Side-chain requirements of an antibody Fv directed at a bacterial pathogenicity locus protein

The target is a bacterial protein annotated as Pathogenicity locus, or possibly one domain of it: MYHKDFQRIPGVGKSIARDLWDLGYRSTSDLRCQDPEDMYARLCLIRGGRLDRCLLYVFRCAVYFASETAHDPDLLKWWNWKD

The starting Fv is: VH: QVQLQESGPGLVKPSETLSLTCTVSGGSLSTDPYVFGWIRQPPGKGLEWIGSIYPGDITNYNPSLKSRVTISVDTSKNQFSLKMNSMTAADTAVYYCARALDDEGGFFGGILDFFIAYWGQGTLVTVSS VL: QSALTQPPSVSGAPGQRVAISCTGSSANIGADNDVHWYQQLPRTAPKLLIYGNSKRASGVPDRFSGSQSGTSASLVITGLQPEDEADYFCQSADDRLRSIVFGTGTKVTVL

A model of the two together, with the target as the first chain:
Amino acid sequence: MYHKDFQRIPGVGKSIARDLWDLGYRSTSDLRCQDPEDMYARLCLIRGGRLDRCLLYVFRCAVYFASETAHDPDLLKWWNWKD
Amino acid sequence: QVQLQESGPGLVKPSETLSLTCTVSGGSLSTDPYVFGWIRQPPGKGLEWIGSIYPGDITNYNPSLKSRVTISVDTSKNQFSLKMNSMTAADTAVYYCARALDDEGGFFGGILDFFIAYWGQGTLVTVSS
Amino acid sequence: QSALTQPPSVSGAPGQRVAISCTGSSANIGADNDVHWYQQLPRTAPKLLIYGNSKRASGVPDRFSGSQSGTSASLVITGLQPEDEADYFCQSADDRLRSIVFGTGTKVTVL
Repeated sequence: MYHKDFQRIPGVGKSIARDLWDLGYRSTSDLRCQDPEDMYARLCLIRGGRLDRCLLYVFRCAVYFASETAHDPDLLKWWNWKD
Repeated sequence: QVQLQESGPGLVKPSETLSLTCTVSGGSLSTDPYVFGWIRQPPGKGLEWIGSIYPGDITNYNPSLKSRVTISVDTSKNQFSLKMNSMTAADTAVYYCARALDDEGGFFGGILDFFIAYWGQGTLVTVSS
Repeated sequence: QSALTQPPSVSGAPGQRVAISCTGSSANIGADNDVHWYQQLPRTAPKLLIYGNSKRASGVPDRFSGSQSGTSASLVITGLQPEDEADYFCQSADDRLRSIVFGTGTKVTVL
């Protein structure tokens, strides 16, 4: 149940919603102004190893989503946040 | 309707590189948010995911195969391909190309939370000296 | 290395109900990752049967149903028909393995 709010974020399904919960977030608004690089690094520590870099791209997209009230549709596609 | 067709050699010698191509018809690789991939099935056995390619040439591979697998796309030919190095007898299988969809309008939430909506016919690859 | 375990075979007479279990763990089905099901008729490619735990693919009869609870999923076939004789595979994502995983496969025999 606590994963449902996060799953409204484009590119965030059940697995990544759990990742956000484990990082200490409880709602989409908690992602405002967060640092995606820090989120990725902290999650790697929690999971005990290096995670797929696609997850960082999803975090960049998620922080953008939560930080803006109006969104560019192309920036809601997590693959467009690739380095 | 989207259709997928594998092509490539049916016989590969041990230690050589497998190269397979999947031709996509009824859809475009250059504009769509869907995911393509490769899955294999040893004769009489189960299915194993090899890897997938997302929009933007982003790839994700089965970690047990990652060191010897490359998946790529040629949008001008509407094709994607598999290369697998250092083939052994254990790699003998039917190889399927695949198109994946998700339940969320092509955003592929969870990265690996997708289903295989379309399968190619499969091509048997035998690794034999 | 099988993250999703299925019975090797199940059987039933025409018209009967059979159920196929797909047993996983907290790393896959128990992590609330969706379960998908494929039917593979003899000497053919698999085809999508059920996705998102319980949604039927286009053209799949309503005698096929899927469900998920805890760390397991189930595919149920009611009104078993001779053409249902096939291999059935479940699929999910495994968060620990960082991989798509398929079940071990179940052969359904119609008696």

The site spans helices and loops. Heavy-chain residues cover a largely aromatic patch around target Y57, W78 and W79, while light-chain aspartates meet target K14, S15 and R18. Numbering is sequential along each chain, and residues not assigned to the heavy or light chain are the target's. Every structure, and every gain, loss or tie, is a computed estimate rather than a measurement. Each mutant derives from the template, the best design so far.

1. Heavy-chain P55Q replaces a CDR-H2 proline that rests against target W79. Following this edit, the binder is predicted to bind less tightly than the template. No reliable pose emerges, but a flexible, polar glutamine may be a poor substitute for a compact ring beside the indole.

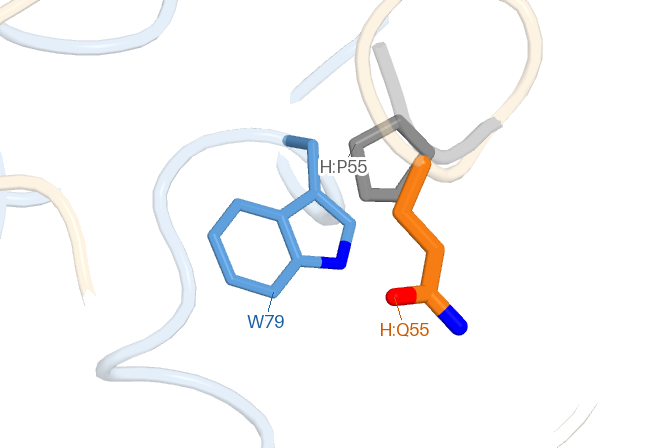
Heavy-chain P55Q near target W79, with the old side chain gray, the new one orange and the target blue. Throughout, dashed lines are the polar contacts of just the one model drawn; only those that persist from model to model count as bonds in the text.

2. Heavy-chain I58Y alters a residue nestled among target Y57, W78, W79 and K82. The mutant is dropped, with worse predicted binding. The tyrosine cannot be placed with confidence and is perhaps too large for a space that suits isoleucine.

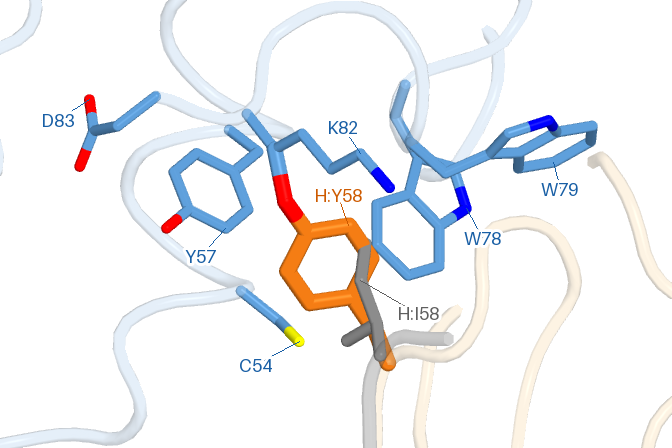
Heavy-chain I58Y with target C54, Y57, W78, W79 and K82.

3. Light-chain R98I removes a CDR-L3 arginine lying against target L51, close to the like charge of R47. This mutant is computed to bind less tightly. Isoleucine keeps the L51 contact and heavy-chain I111 gains target I16 and V58, but heavy-chain F107 loses its backbone hydrogen bond to W78. Relieving the repulsion apparently does not repay the loss of arginine.

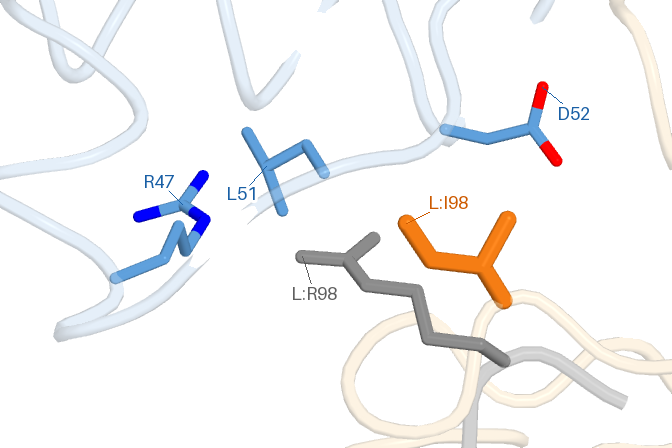
Light-chain R98I with target R47, L51 and D52.

4. Heavy-chain P55V and G106N, at residues touching and grazing W79 respectively, accompany light-chain D32N, at a contact with K14. The modelled hold on the target is weaker. Valine still meets W79, but the heavy-chain asparagine finds no stable partner and the light-chain one only brushes K14. Losing a negative charge beside that lysine may contribute, although the edits cannot be separated.

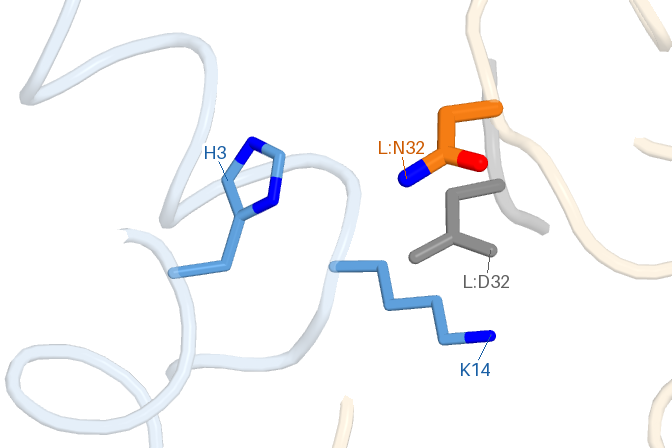
Light-chain D32N with target H3 and K14.

5. Light-chain R98L again replaces the arginine beside target L51 and R47. A large loss in affinity is expected, and the pose is uncertain. Together with the isoleucine result, this suggests that a hydrophobic side chain alone does not reproduce what arginine's length and charge provide.

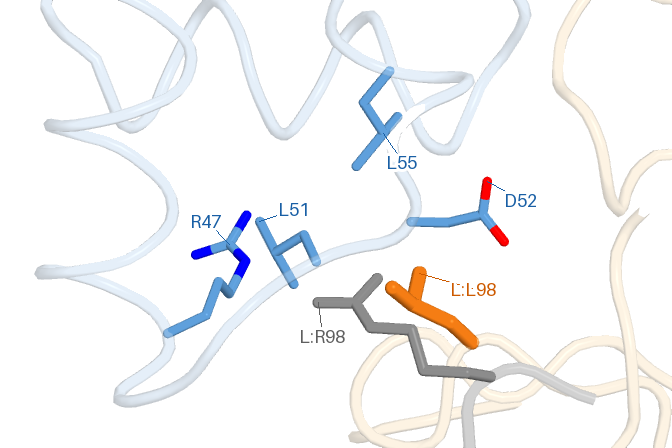
Light-chain R98L with target R47, L51, D52 and L55.

6. Heavy-chain P55L and G106Y change the two neighbours of W79, while light-chain A31D alters a residue with a backbone hydrogen bond to R18. Following these edits, the binder is predicted to bind far less tightly. No dependable pose results. Crowding near W79 could outweigh any attraction between the new aspartate and R18.

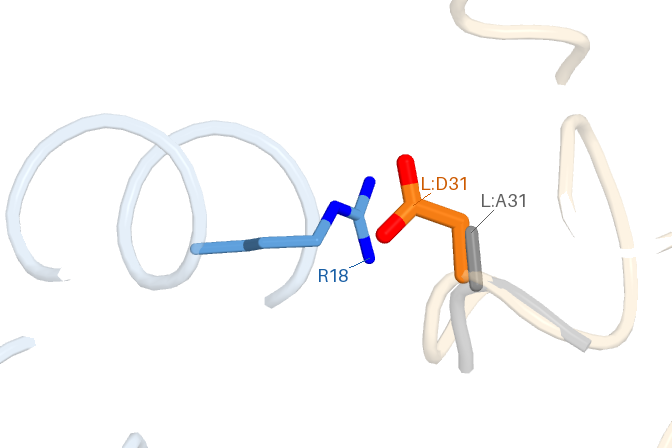
Light-chain A31D near target R18, overlaid on the earlier design's pose.

7. Heavy-chain F107V joins light-chain D32Y and N33S. The phenylalanine contacts target P10, L76 and W78, the aspartate meets K14, and the asparagine skims S15. The mutant brings no clear predicted gain or loss, so the template stays. The new residues make only slight or unsteady contact, but heavy-chain F108 and D113 gain hydrogen bonds to the backbone of target G11 and S15, which may compensate.

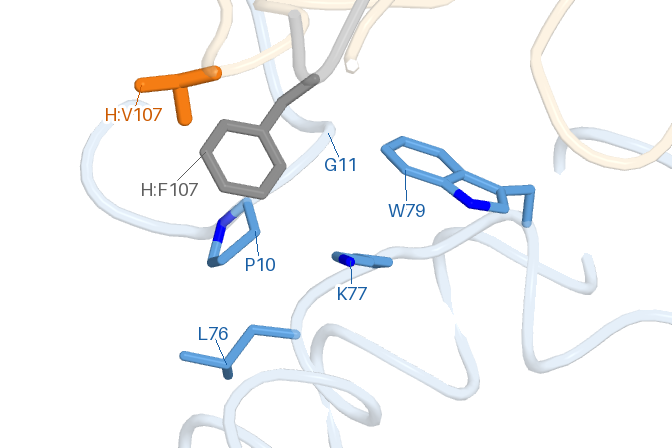
Heavy-chain F107V with target P10, G11, L76, K77 and W79.

8. Heavy-chain D57S and D113S remove aspartates that lightly touch K82 and the K14–S15 pair respectively, and light-chain R98G removes the side chain on L51. This mutant is computed to bind less tightly. Its contacts are unresolved, though removing acids near two lysines and deleting the arginine could each be costly.

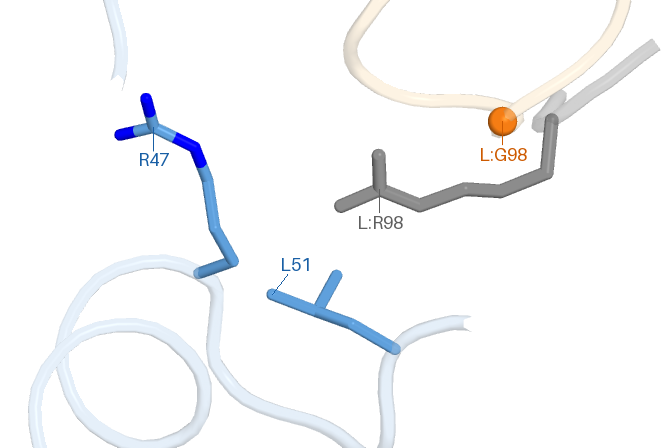
Light-chain R98G with target R47 and L51.

9. Heavy-chain P55Y puts an aromatic ring in place of the proline on W79. The predicted hold is weaker, and the binding geometry is unclear. Since glutamine also fares worse, proline's small size or its restraint of the loop probably matters.

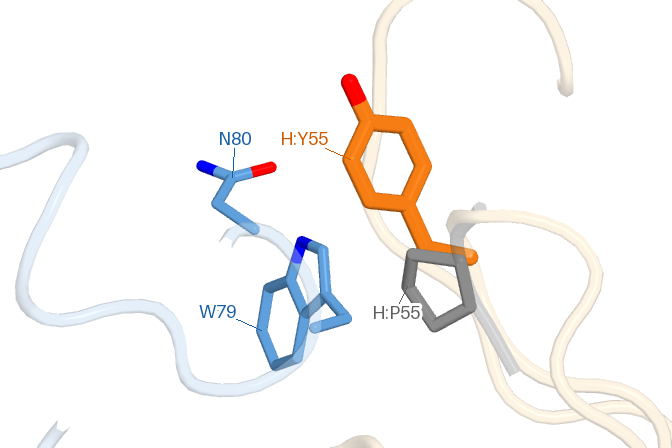
Heavy-chain P55Y with target W79 and N80, overlaid on the earlier design's pose.

10. Heavy-chain P55L and D113P change residues beside W79 and K14–S15, while light-chain D95L removes a hydrogen bond to S15 and a salt bridge to R18. After these edits, a large loss in affinity is expected. Without a trustworthy pose the cause is open, but leucine can make neither of the aspartate's polar bonds.

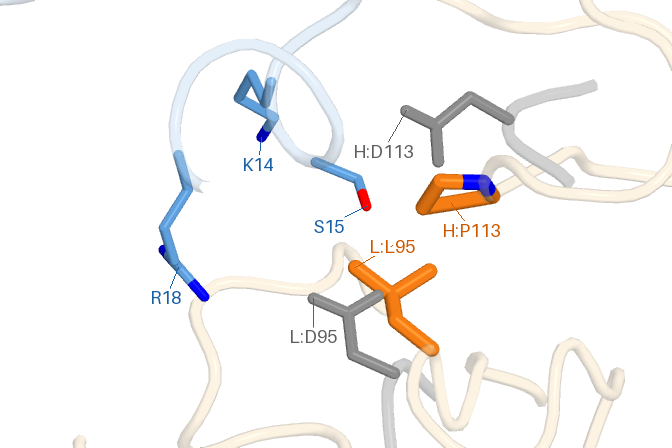
Light-chain D95L and heavy-chain D113P with target K14, S15 and R18.

11. Heavy-chain Y54F removes the hydroxyl from a ring lying against W78. The binder is predicted to bind about as tightly as the template, which is retained. Phenylalanine keeps the contact, while heavy-chain I111 shifts from target W78 to I16 and V58. The hydroxyl appears dispensable.

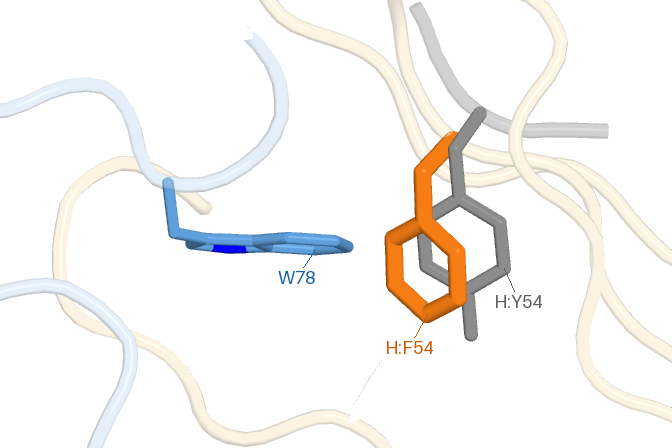
Heavy-chain Y54F with target W78.

12. Heavy-chain Y54S, F107Y and G109F alter the ring on W78, the ring on P10 and L76, and a glycine grazing target G11–G13. The mutant is dropped, with far worse predicted binding. It has no well-defined pose. Lost aromatic packing and new bulk against the target loop are both plausible causes.

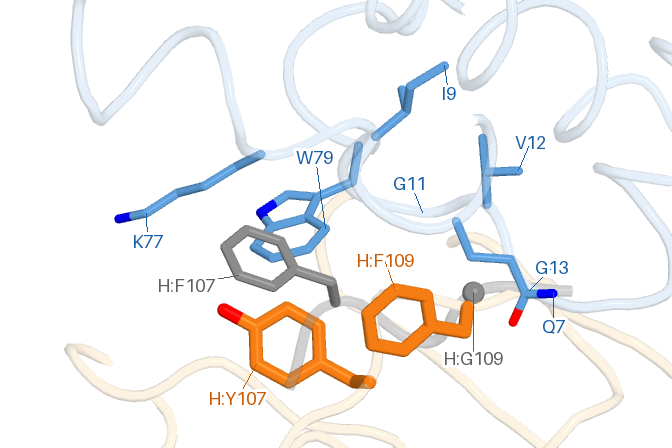
Heavy-chain G109F and F107Y with target G11, V12, G13, K77 and W79.

13. Heavy-chain Y54R and G110R accompany light-chain N53D. The tyrosine lies on W78, the glycine brushes G11, G13, S15 and I16, and the asparagine just reaches K14. This mutant is computed to bind less tightly. Its placement is doubtful, but two added arginines may suit neither the available space nor a site already rich in positive charge.

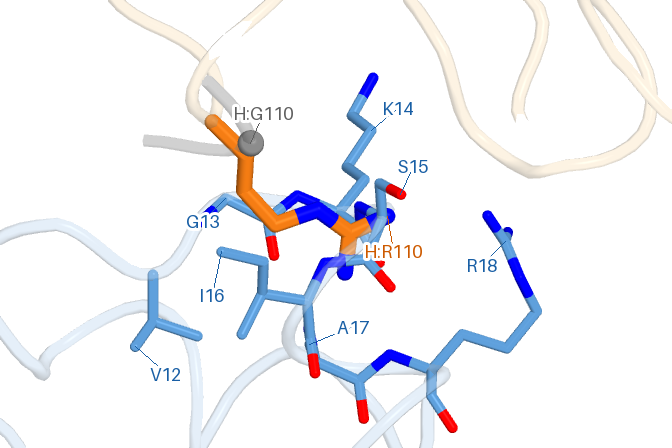
Heavy-chain G110R with target V12 through R18, overlaid on the earlier design's pose.

14. Heavy-chain L112F enlarges a CDR-H3 residue with no lasting target contact. The modelled hold is far stronger, and this mutant becomes the template. Phenylalanine settles against S15. Heavy-chain N60 and F108 gain hydrogen bonds to target D52 and G11, and heavy-chain I111 reaches I16, although two contacts with W78 and one with K14 lapse. The larger ring may reseat CDR-H3 along the target's G11–I16 stretch.

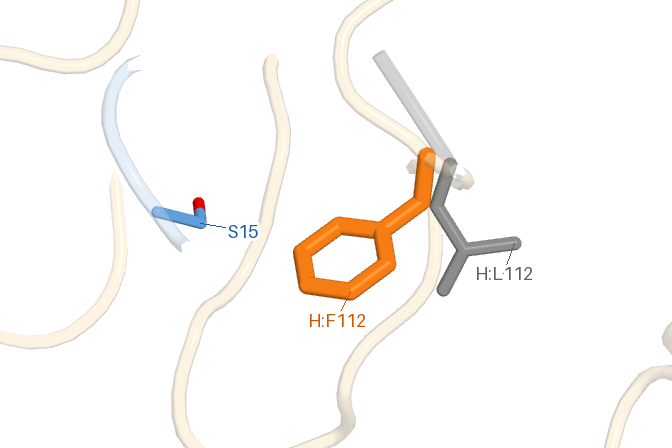
Heavy-chain L112F with target S15.

15. Heavy-chain A100L enlarges another CDR-H3 residue that lacks a stable target contact. After this edit, a large loss in affinity is expected relative to the new template. Leucine finds no partner on the target either, and the newly gained contacts with D52, G11 and S15 disappear. Bulk at the base of the loop probably disturbs its shape.

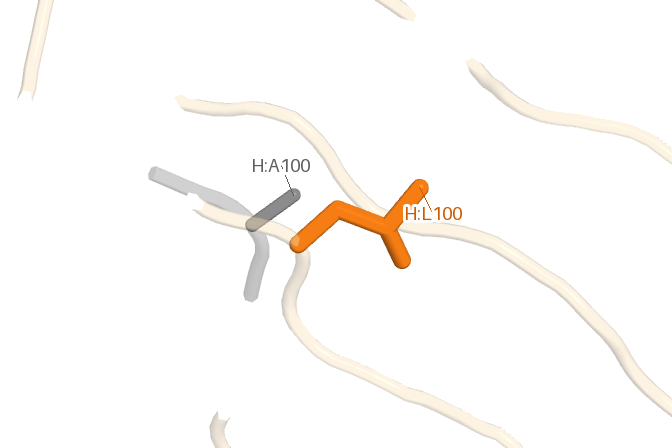
Heavy-chain A100L, with no target residue near enough to draw.

16. Heavy-chain F112H and D113S accompany light-chain R98E. In this template the phenylalanine rests on S15, the aspartate touches G13 and hydrogen-bonds to K14 and S15, and the arginine forms a salt bridge with D19. Following these edits, the binder is predicted to bind far less tightly. No pose is secure. Charge reversal near D19 is one plausible cause, and weaker contact around S15 is another.

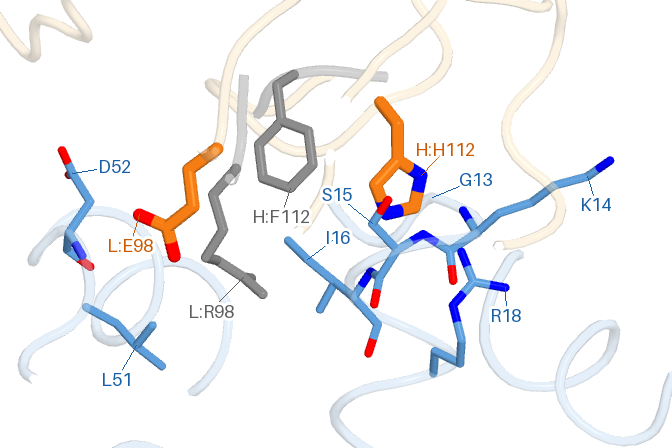
Light-chain R98E and heavy-chain F112H with target G13–I16, R18, L51 and D52, overlaid on the earlier design's pose.

17. Heavy-chain F107V and D113E join light-chain N33E. The phenylalanine now only grazes W79, the aspartate engages G13–S15, and the asparagine hydrogen-bonds to R18. Predicted binding is better, and all three edits enter the template. Valine meets W79 and makes a backbone hydrogen bond to W78. Heavy-chain E113 keeps the bonds to the K14 and S15 backbone and adds packing against K14, while light-chain E33 only brushes those residues. A longer acid may suit the exposed amides at the start of this helix, but no edit is isolated.

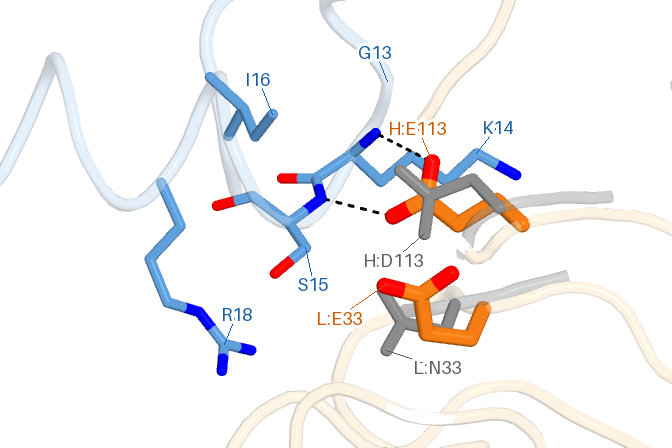
Heavy-chain D113E and light-chain N33E with target G13–I16 and R18.

18. Heavy-chain F36L, N60L and F108G change, respectively, a residue without steady target contact, a hydrogen-bond partner of D52, and a residue that touches W79 and pairs its backbone with G11. This mutant is computed to bind more tightly and becomes the template. Heavy-chain L60 lies against target D52 and C54, the glycine preserves the G11 bond, and heavy-chain L36 remains unengaged. Backbone hydrogen bonds to W78 and G13 are lost, as is the salt bridge from light-chain D95 to R18. The new packing may help, but the contacts do not fully explain the gain.

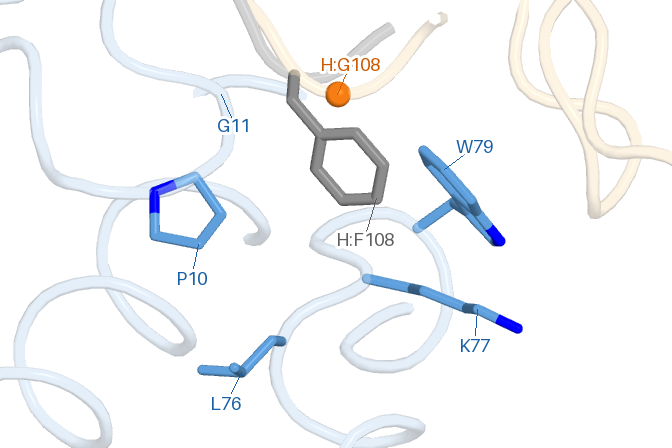
Heavy-chain F108G with target P10, G11, L76, K77 and W79.

The best design carries heavy-chain F36L, N60L, F107V, F108G, L112F and D113E with light-chain N33E. It has a confidently modelled interface and is predicted to bind far better than the starting Fv. Its sequence is: VH: QVQLQESGPGLVKPSETLSLTCTVSGGSLSTDPYVLGWIRQPPGKGLEWIGSIYPGDITLYNPSLKSRVTISVDTSKNQFSLKMNSMTAADTAVYYCARALDDEGGVGGGIFEFFIAYWGQGTLVTVSS VL: QSALTQPPSVSGAPGQRVAISCTGSSANIGADEDVHWYQQLPRTAPKLLIYGNSKRASGVPDRFSGSQSGTSASLVITGLQPEDEADYFCQSADDRLRSIVFGTGTKVTVL

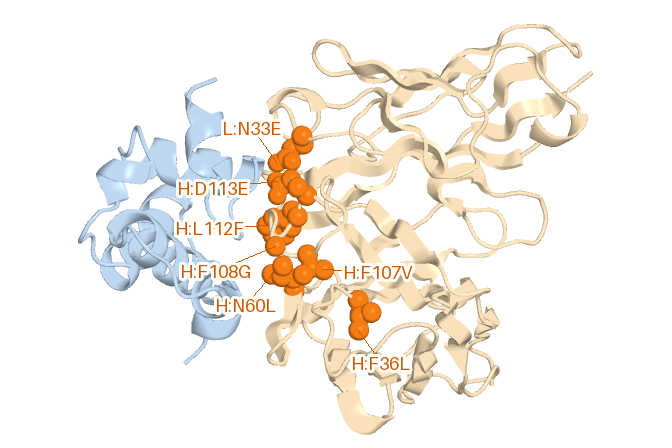
The final complex, with the target pale blue, the binder pale orange and side chains that differ from the start as orange spheres.

The predictions favor close nonpolar packing over target W78 and W79, supplied by heavy-chain P33, P55, I58 and V107 and by an aromatic ring at heavy-chain position 54. Around target K14 and S15 they favor acids, namely heavy-chain E113 and light-chain D32, E33, D34 and D95. Light-chain R98 is best retained, pairing with target D19 and touching L51 despite the nearby R47.

In CDR-H3, heavy-chain I111 supplies hydrophobic contact with target I16, V58 and W78, whereas heavy-chain position 108 needs no side chain to bond with G11. Phenylalanine at heavy-chain position 112 gives the only predicted gain traceable to one edit, perhaps by shaping the loop, since its S15 contact is not evident in the final model. Leucine at heavy-chain position 60 fits against target D52 and C54, though it is assessed only in combination. The predictions disfavor replacing heavy-chain P55 or light-chain R98 and enlarging heavy-chain I58 or A100. Less certainly, because these edits come only in groups, they also disfavor bulk at heavy-chain G109 or G110 and removal of the acids facing target K14 and S15.